Mutating a minibinder against a Lentisphaerota DUF1353 protein

The target is a DUF1353 domain-containing protein from Lentisphaerota. Its site is a mostly helical surface where aromatic side chains lie alongside positively charged arginines.

The target sequence: MKIDVHKEDDRGNVYTLLEPLEYMGLTIPAGFESDGASVPRFFWQLVFPPGDSKALHAAFVHDYIYRTHPAGWTRADADKAFRELLIAGGIPARRANLAYYGVRWFGGGSWKEGKK

The starting design, a minibinder of 63 residues: MTEKERAEVLKASIKVYGSEEEARAFAQEVYDEIDEDYKDDPEAKDEMLVNFGKLVIRYAENQ

The predicted pose of the binder on its target:
């Protein structure tokens, strides 16, 4: 996965996908930007520490699904994929579970905002 | 997690959602998932319930 990173005053670090990312039948296009907006702010320190790439795959997939509502994907599906990708990226299971429960409980607002 | 702690979490969730009905529905769904995820480890289950409850309350305090 090739990415670019830049800092925006109102968003913090923003990660841009430099080549398409395939996941479970989804193709996330090059140029897609992820800032972890689909994850509640106070959880993102658990999954998006500066200079740590472990959560980036999970973040791109979760943000993409939350923003675009691809056919056949529910919010619950996105949240489960988030947990699985956090673990696969090297996040300890207890921390990945806590982040998962967080998006289950608080992600509805971000999900609704994406569906426009 | 005590009955008192569950009540505090629900009150906090109502502040965030603005709806007791929605707060109860999401609380039940997440509690059921924690119960299943930790069904073979009651001590870890209780730790996760308490930790998540504290995060819910802290989130609501910052809204």
């Amino acid at each position: 996965m090739k990415i670019d990173v830049h800092k925006e005053d109102d968003r913090g670090n923003v990660y841009t996908l430099l080549e398409p990312l395939e996941y479970m039948g989804l193709t996330i296009p090059a140029g897609f930007e992820s800032d972890g907006a689909s994850v509640p702010r106070f959880f993102w320190q658990l999954v998006f520490p500066p200079g740590d790439s472990k959560a980036l795959h999970a973040a791109f997939v979760h943000d993409y699904i939350y923003r675009t509502h691809p056919a056949g994907w529910t919010r619950a599906d996105a949240d489960k994929a988030f947990r699985e990708l956090l673990i696969a990226g090297g996040i300890p299971a207890r921390r990945a579970n806590l982040a998962y429960y967080g998006v289950r409980w608080f992600g509805g607002g971000s999900w609704k905002e994406g569906k426009k | 997690m005590t009955e008192k702690e569950r009540a505090e979490v629900l009150k906090a969730s109502i502040k965030v959602y603005g709806s007791e009905e929605e707060a109860r529905a999401f609380a039940q769904e997440v509690y059921d998932e924690i119960d299943e995820d930790y069904k073979d480890d009651p001590e870890a289950k209780d730790e996760m319930l308490v930790n998540f409850g504290k995060l819910v309350i802290r989130y609501a305090e910052n809204q």

All three binder helices touch target Trp105. Helix 2 also runs past target Tyr101 and Arg83, while helix 3 reaches target Phe42, Leu98 and Arg94. All structures and outcomes here are computed, with no experiments behind them. Each mutant is built on the working design, the best so far, and mutations are always in the binder.

The first mutant changes tyrosine 17 to leucine. This helix 1 tyrosine rests against target Trp105 and hydrogen-bonds to its backbone. Against the working design, predicted binding is weaker. No reliable binding pose emerges, perhaps because leucine's side chain cannot make that bond.

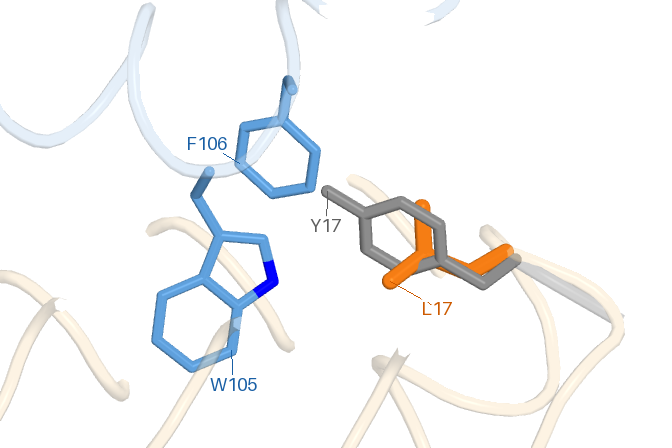
Tyrosine 17 (gray) to leucine (orange), overlaid on the earlier pose, with target Trp105 and Phe106 (blue). Each close-up shows one of several predicted models, with close polar atoms joined by dashes; the description keeps to bonds found in a majority of the models.

In helix 2, isoleucine 34 to tyrosine replaces a side chain lying against target Tyr101. This binder is a weaker predicted hit. Its placement is uncertain, and the larger ring may not fit.

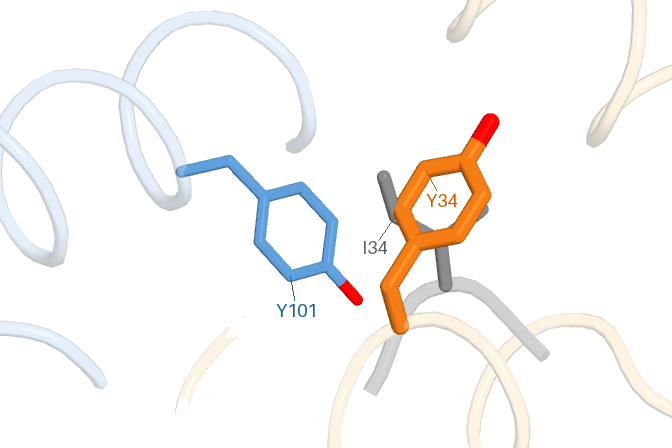
Isoleucine 34 to tyrosine, with target Tyr101.

Isoleucine 34 to threonine revisits that contact, together with phenylalanine 52 to proline in helix 3, where the ring touches target Leu98, Tyr101, Gly102 and Trp105. With both mutations, binding is likely to be poorer. The model finds no convincing arrangement. Both remove nonpolar surface, and proline may also distort the helix.

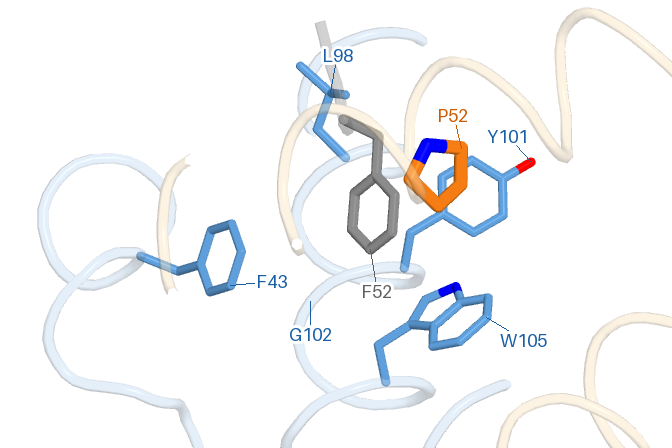
Phenylalanine 52 to proline, with target Leu98, Tyr101, Gly102 and Trp105.

Leucine 55 to tyrosine alters a helix 3 residue nestled among target Phe42, Phe43 and Leu98. Compared with the working design, predicted binding is far weaker. There is no dependable pose; a bulky ring with a polar tip may suit this greasy patch poorly.

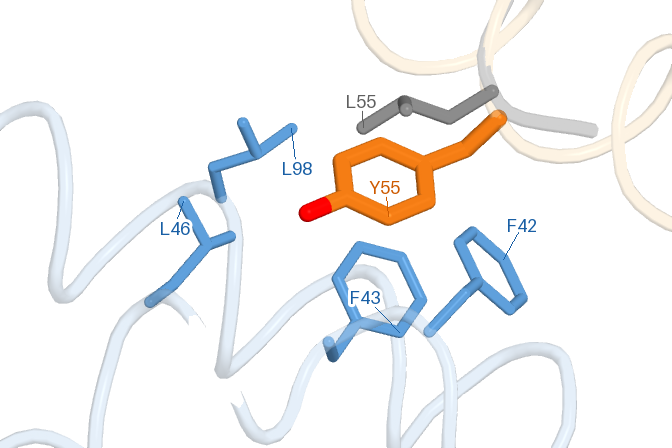
Leucine 55 to tyrosine on the earlier pose, with target Phe42, Phe43, Leu46 and Leu98.

Leucine 55 to serine changes the same spot, alongside glutamate 29 to tyrosine, which replaces helix 2's salt bridge partner for target Arg104. The result is a far weaker predicted hit. It cannot be placed confidently, and losing either the nonpolar contact or the charge could be responsible.

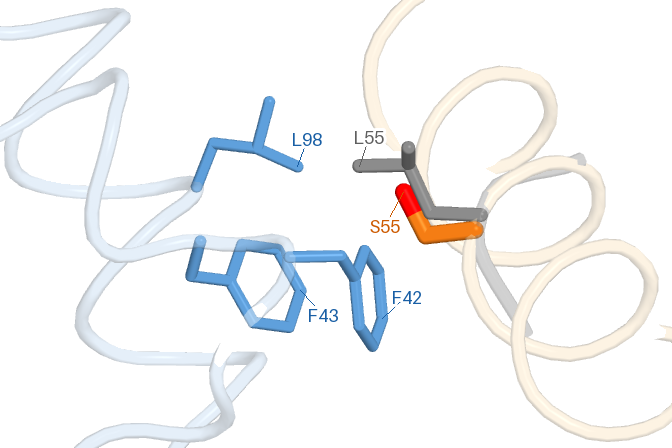
Leucine 55 to serine on the earlier pose, with target Phe42, Phe43 and Leu98.

Asparagine 51 to aspartate puts a charge on a helix 3 residue with no steady target contact. If this mutation is made, binding is expected to be far better, and the mutant becomes the working design. Asp51 takes over a salt bridge to target Arg94 from binder Glu47, and binder Phe26 now touches target Trp105. Position 51 may be the better place from which to reach the arginine.

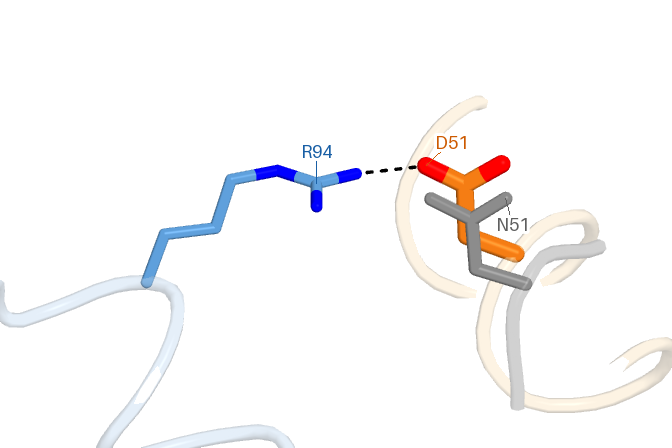
Asparagine 51 to aspartate, with target Arg94.

Next come isoleucine 34 to leucine, beside target Tyr101, and tyrosine 59 to phenylalanine, where helix 3 meets target Pro40, Phe42, Phe43 and Phe106. Against the working design, modelled binding is weaker. Both residues keep their partners, and binder Asn62 gains contact with target Phe42, so the contacts do not explain the drop.

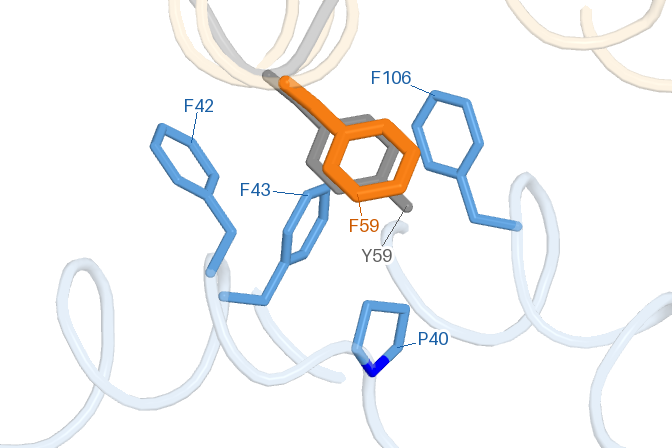
Tyrosine 59 to phenylalanine, with target Pro40, Phe42, Phe43 and Phe106.

Phenylalanine 26 to asparagine replaces a helix 2 ring that leans on target Trp105. This binder is a comparable predicted hit and is not kept. Asn26 only grazes target Arg104 and Trp105, suggesting that the ring contributes little.

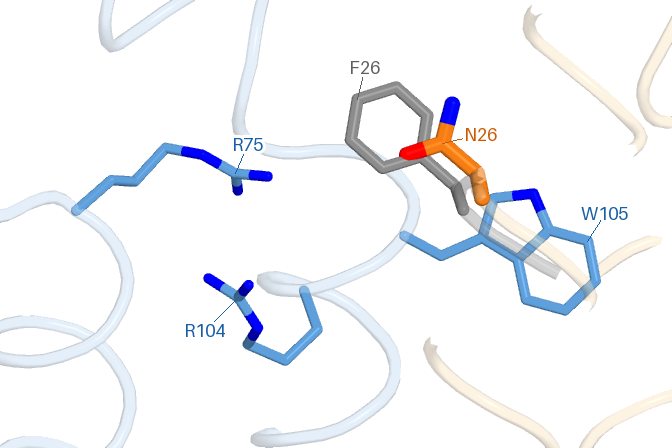
Phenylalanine 26 to asparagine, with target Arg75, Arg104 and Trp105.

Phenylalanine 26 to asparagine returns with lysine 11 to glutamate, at a helix 1 position lacking steady target contact. With both, binding is expected to be comparable, and neither is kept. Asn26 touches target Trp105, while binder Leu55 loses target Phe42. Glu11 finds no partner, which may be why the charge reversal is tolerated.

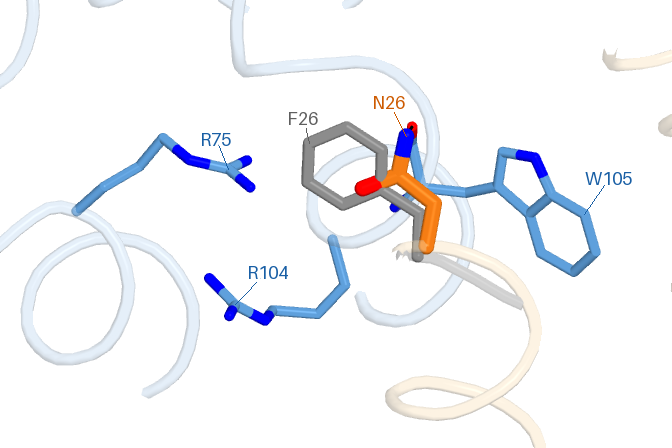
Phenylalanine 26 to asparagine, with target Arg75, Arg104 and Trp105.

Phenylalanine 52 to tyrosine and tyrosine 59 to alanine change two rings that together cover much of the site, from target Pro40 to Trp105. Relative to the working design, predicted binding is far weaker. Tyr52 retains only target Tyr101 and Trp105, and Ala59 only target Phe42. Thinner packing is the likely cause, though neither mutation is isolated.

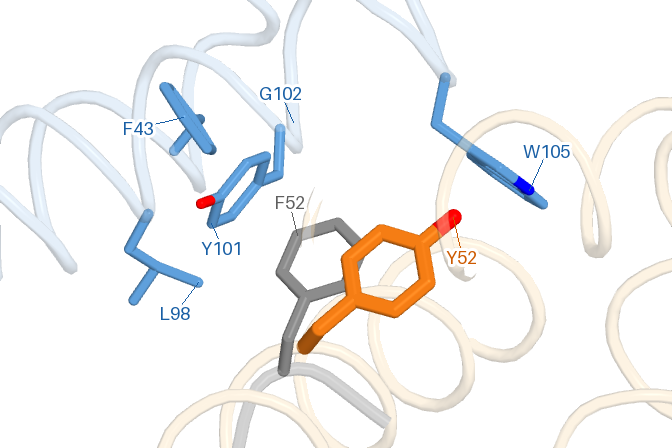
Phenylalanine 52 to tyrosine, with target Phe43, Leu98, Tyr101, Gly102 and Trp105.

Tyrosine 17 to isoleucine alters the residue touching target Trp105 and Phe106, while glutamate 47 to lysine alters one in helix 3 that now just brushes target Arg94. This binder is a weaker predicted hit. It sits differently, with Lys47 making no steady contact. Ile17 still touches target Trp105 but lacks the backbone hydrogen bond, a plausible contributor.

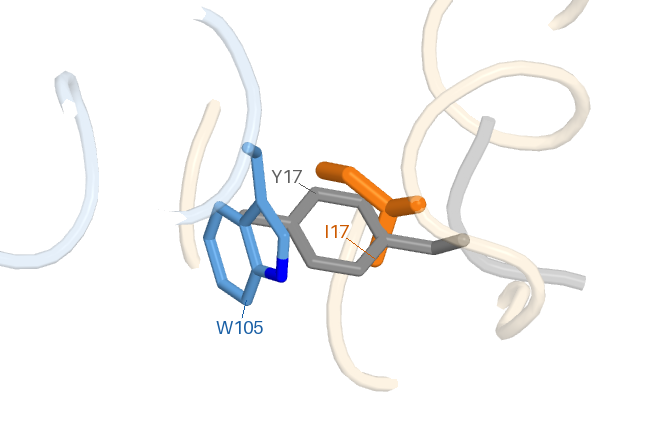
Tyrosine 17 to isoleucine, with the old binder overlaid on the new pose beside target Trp105.

Isoleucine 14 to valine trims a helix 1 residue with no regular target partner. If it is made, binding is predicted to be poorer. Valine has no partner either, so the interface contacts offer no explanation.

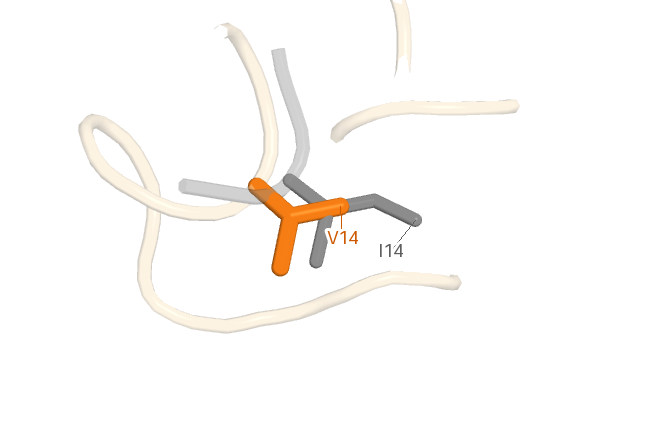
Isoleucine 14 to valine, with no target residue near enough to draw.

Aspartate 37 to glutamine changes a helix 2 residue that forms a salt bridge with target Arg83 and a hydrogen bond with target Tyr101. Against the working design, computed binding is far weaker. Gln37 scarcely reaches either, and binder Phe52 loses target Phe43. The missing charge probably matters.

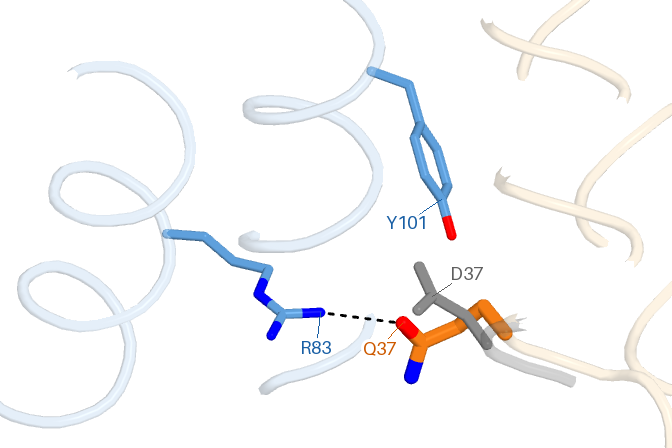
Aspartate 37 to glutamine, with target Arg83 and Tyr101.

Valine 9 to isoleucine in helix 1 and phenylalanine 26 to tyrosine enlarge two neighbours of target Trp105. The mutant is a comparable predicted hit and is set aside. Both still touch the tryptophan, and their extra atoms seem to add little.

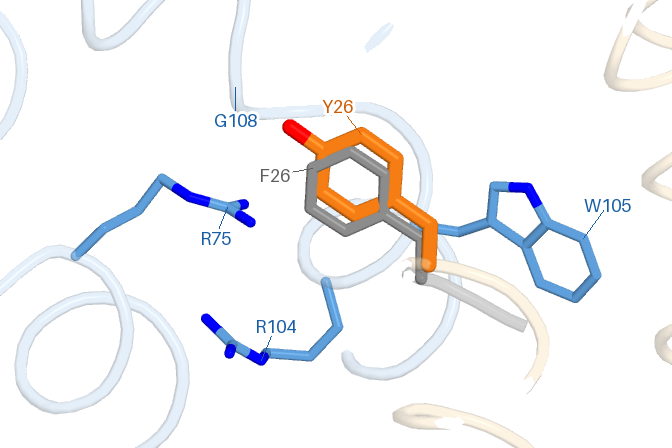
Phenylalanine 26 to tyrosine, with target Arg75, Arg104, Trp105 and Gly108.

Aspartate 37 to serine and leucine 55 to asparagine change the partners of target Arg83 and Tyr101, and of target Phe42 and Leu98, respectively. With both, binding is expected to be far poorer. No trustworthy pose appears, plausibly because a charge and a nonpolar anchor disappear together.

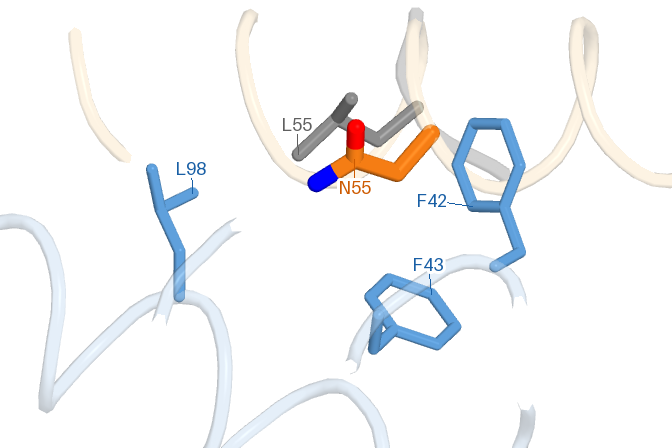
Leucine 55 to asparagine on the earlier pose, with target Phe42, Phe43 and Leu98.

Glutamate 47 to arginine, near target Arg94, comes with methionine 48 to glutamate, whose original side chain lies against target Arg94, Leu98 and Tyr101. Compared with the working design, predicted binding is far weaker. Glu48 gains a salt bridge to target Arg94 but holds its charge against target Leu98 and Tyr101, while Arg47 approaches that same arginine. Charge burial, repulsion or both may outweigh the bridge.

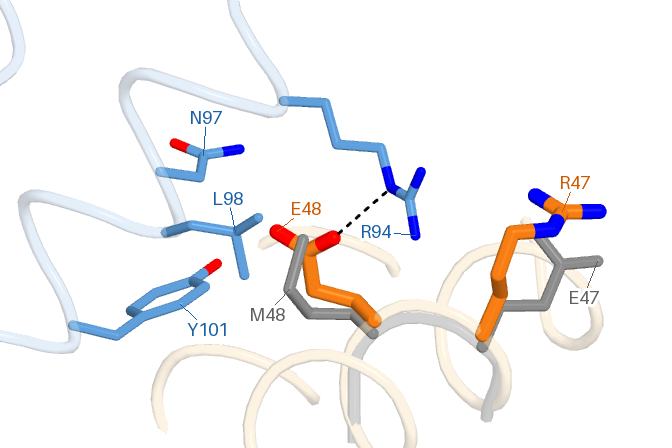
Methionine 48 to glutamate and glutamate 47 to arginine, with target Arg94, Asn97, Leu98 and Tyr101.

Aspartate 37 to asparagine gives the partner of target Arg83 and Tyr101 a neutral side chain of similar shape. This binder is a far weaker predicted hit. The hydrogen bond survives but the salt bridge goes, and binder Leu55 loses target Phe42. As with glutamine, this points to the charge.

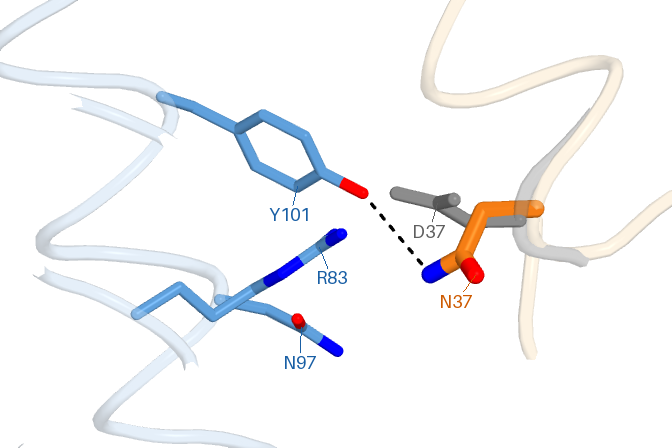
Aspartate 37 to asparagine, with target Arg83, Asn97 and Tyr101.

Aspartate 51 to glutamate lengthens the acid paired with target Arg94. If it is made, binding is expected to be comparable, so aspartate stays. Glu51 keeps the bridge and touches target Leu98, suggesting that charge matters more than length here.

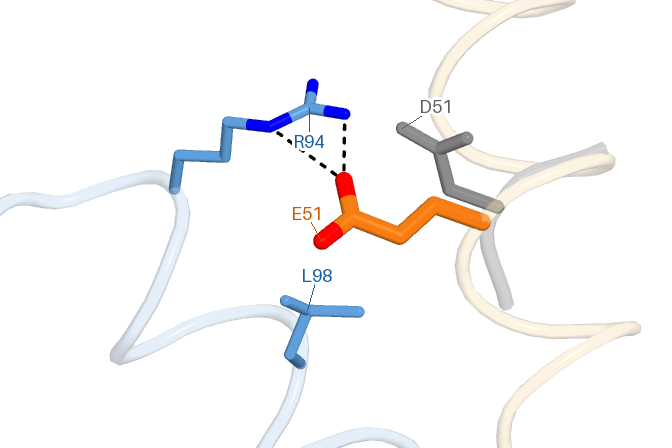
Aspartate 51 to glutamate, with target Arg94 and Leu98.

Phenylalanine 26 to asparagine and alanine 27 to leucine change adjacent helix 2 residues, both touching target Trp105. Against the working design, predicted binding is stronger, and both are kept. Leu27 rests on the tryptophan while Asn26 skims it; binder Val16 gains contact with it as Val9 and Ser13 lose theirs. Since Asn26 alone makes little difference, leucine's larger nonpolar surface probably supplies the gain.

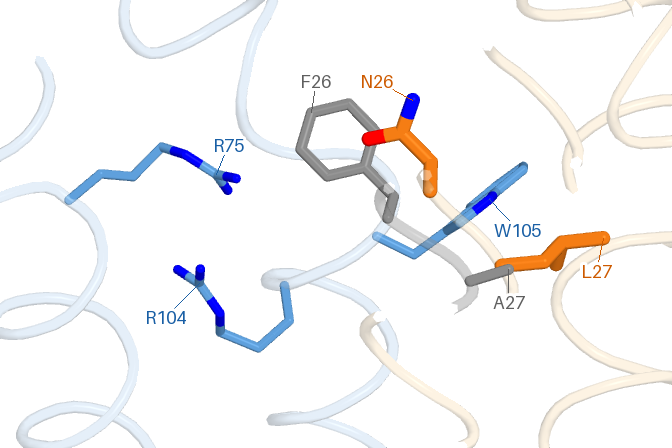
Phenylalanine 26 to asparagine and alanine 27 to leucine, with target Arg75, Arg104 and Trp105.

This mutant, carrying Asn26, Leu27 and Asp51, is the best overall. Its interface is confidently modelled, and it is predicted to bind far better than the start.

The final sequence: MTEKERAEVLKASIKVYGSEEEARANLQEVYDEIDEDYKDDPEAKDEMLVDFGKLVIRYAENQ

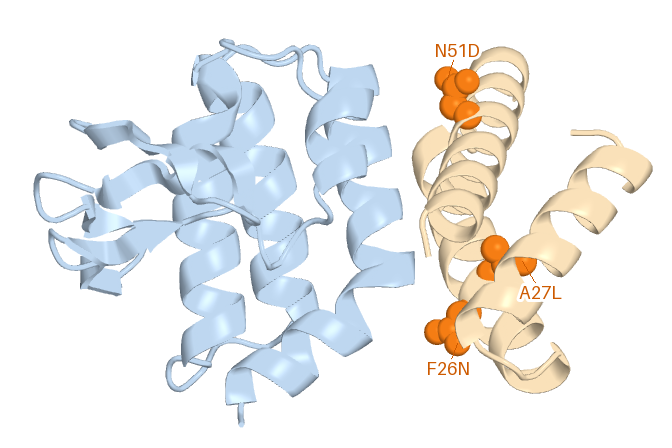
The final complex, with the target pale blue, the binder pale orange and the changed side chains as orange spheres.

For this target, the predictions favor a nonpolar interface supported by two acids: aspartate at binder position 37 facing target Arg83, and aspartate or glutamate at 51 facing target Arg94. Around target Trp105, they favor a hydrogen-bonding tyrosine at 17 and leucine at 27, while 26 accepts a ring or a small amide. They also favor keeping binder Ile34, Met48, Phe52, Leu55 and Tyr59 against the target's aromatic residues and Leu98, though much of that evidence comes from paired mutations.

The changes to avoid, by these predictions, are neutralizing binder position 37, making 17 aliphatic, putting tyrosine at 34 or 55, and shortening Ile14. The paired mutants also caution against small polar residues at 55, charge at 48 and a positive side chain beside target Arg94.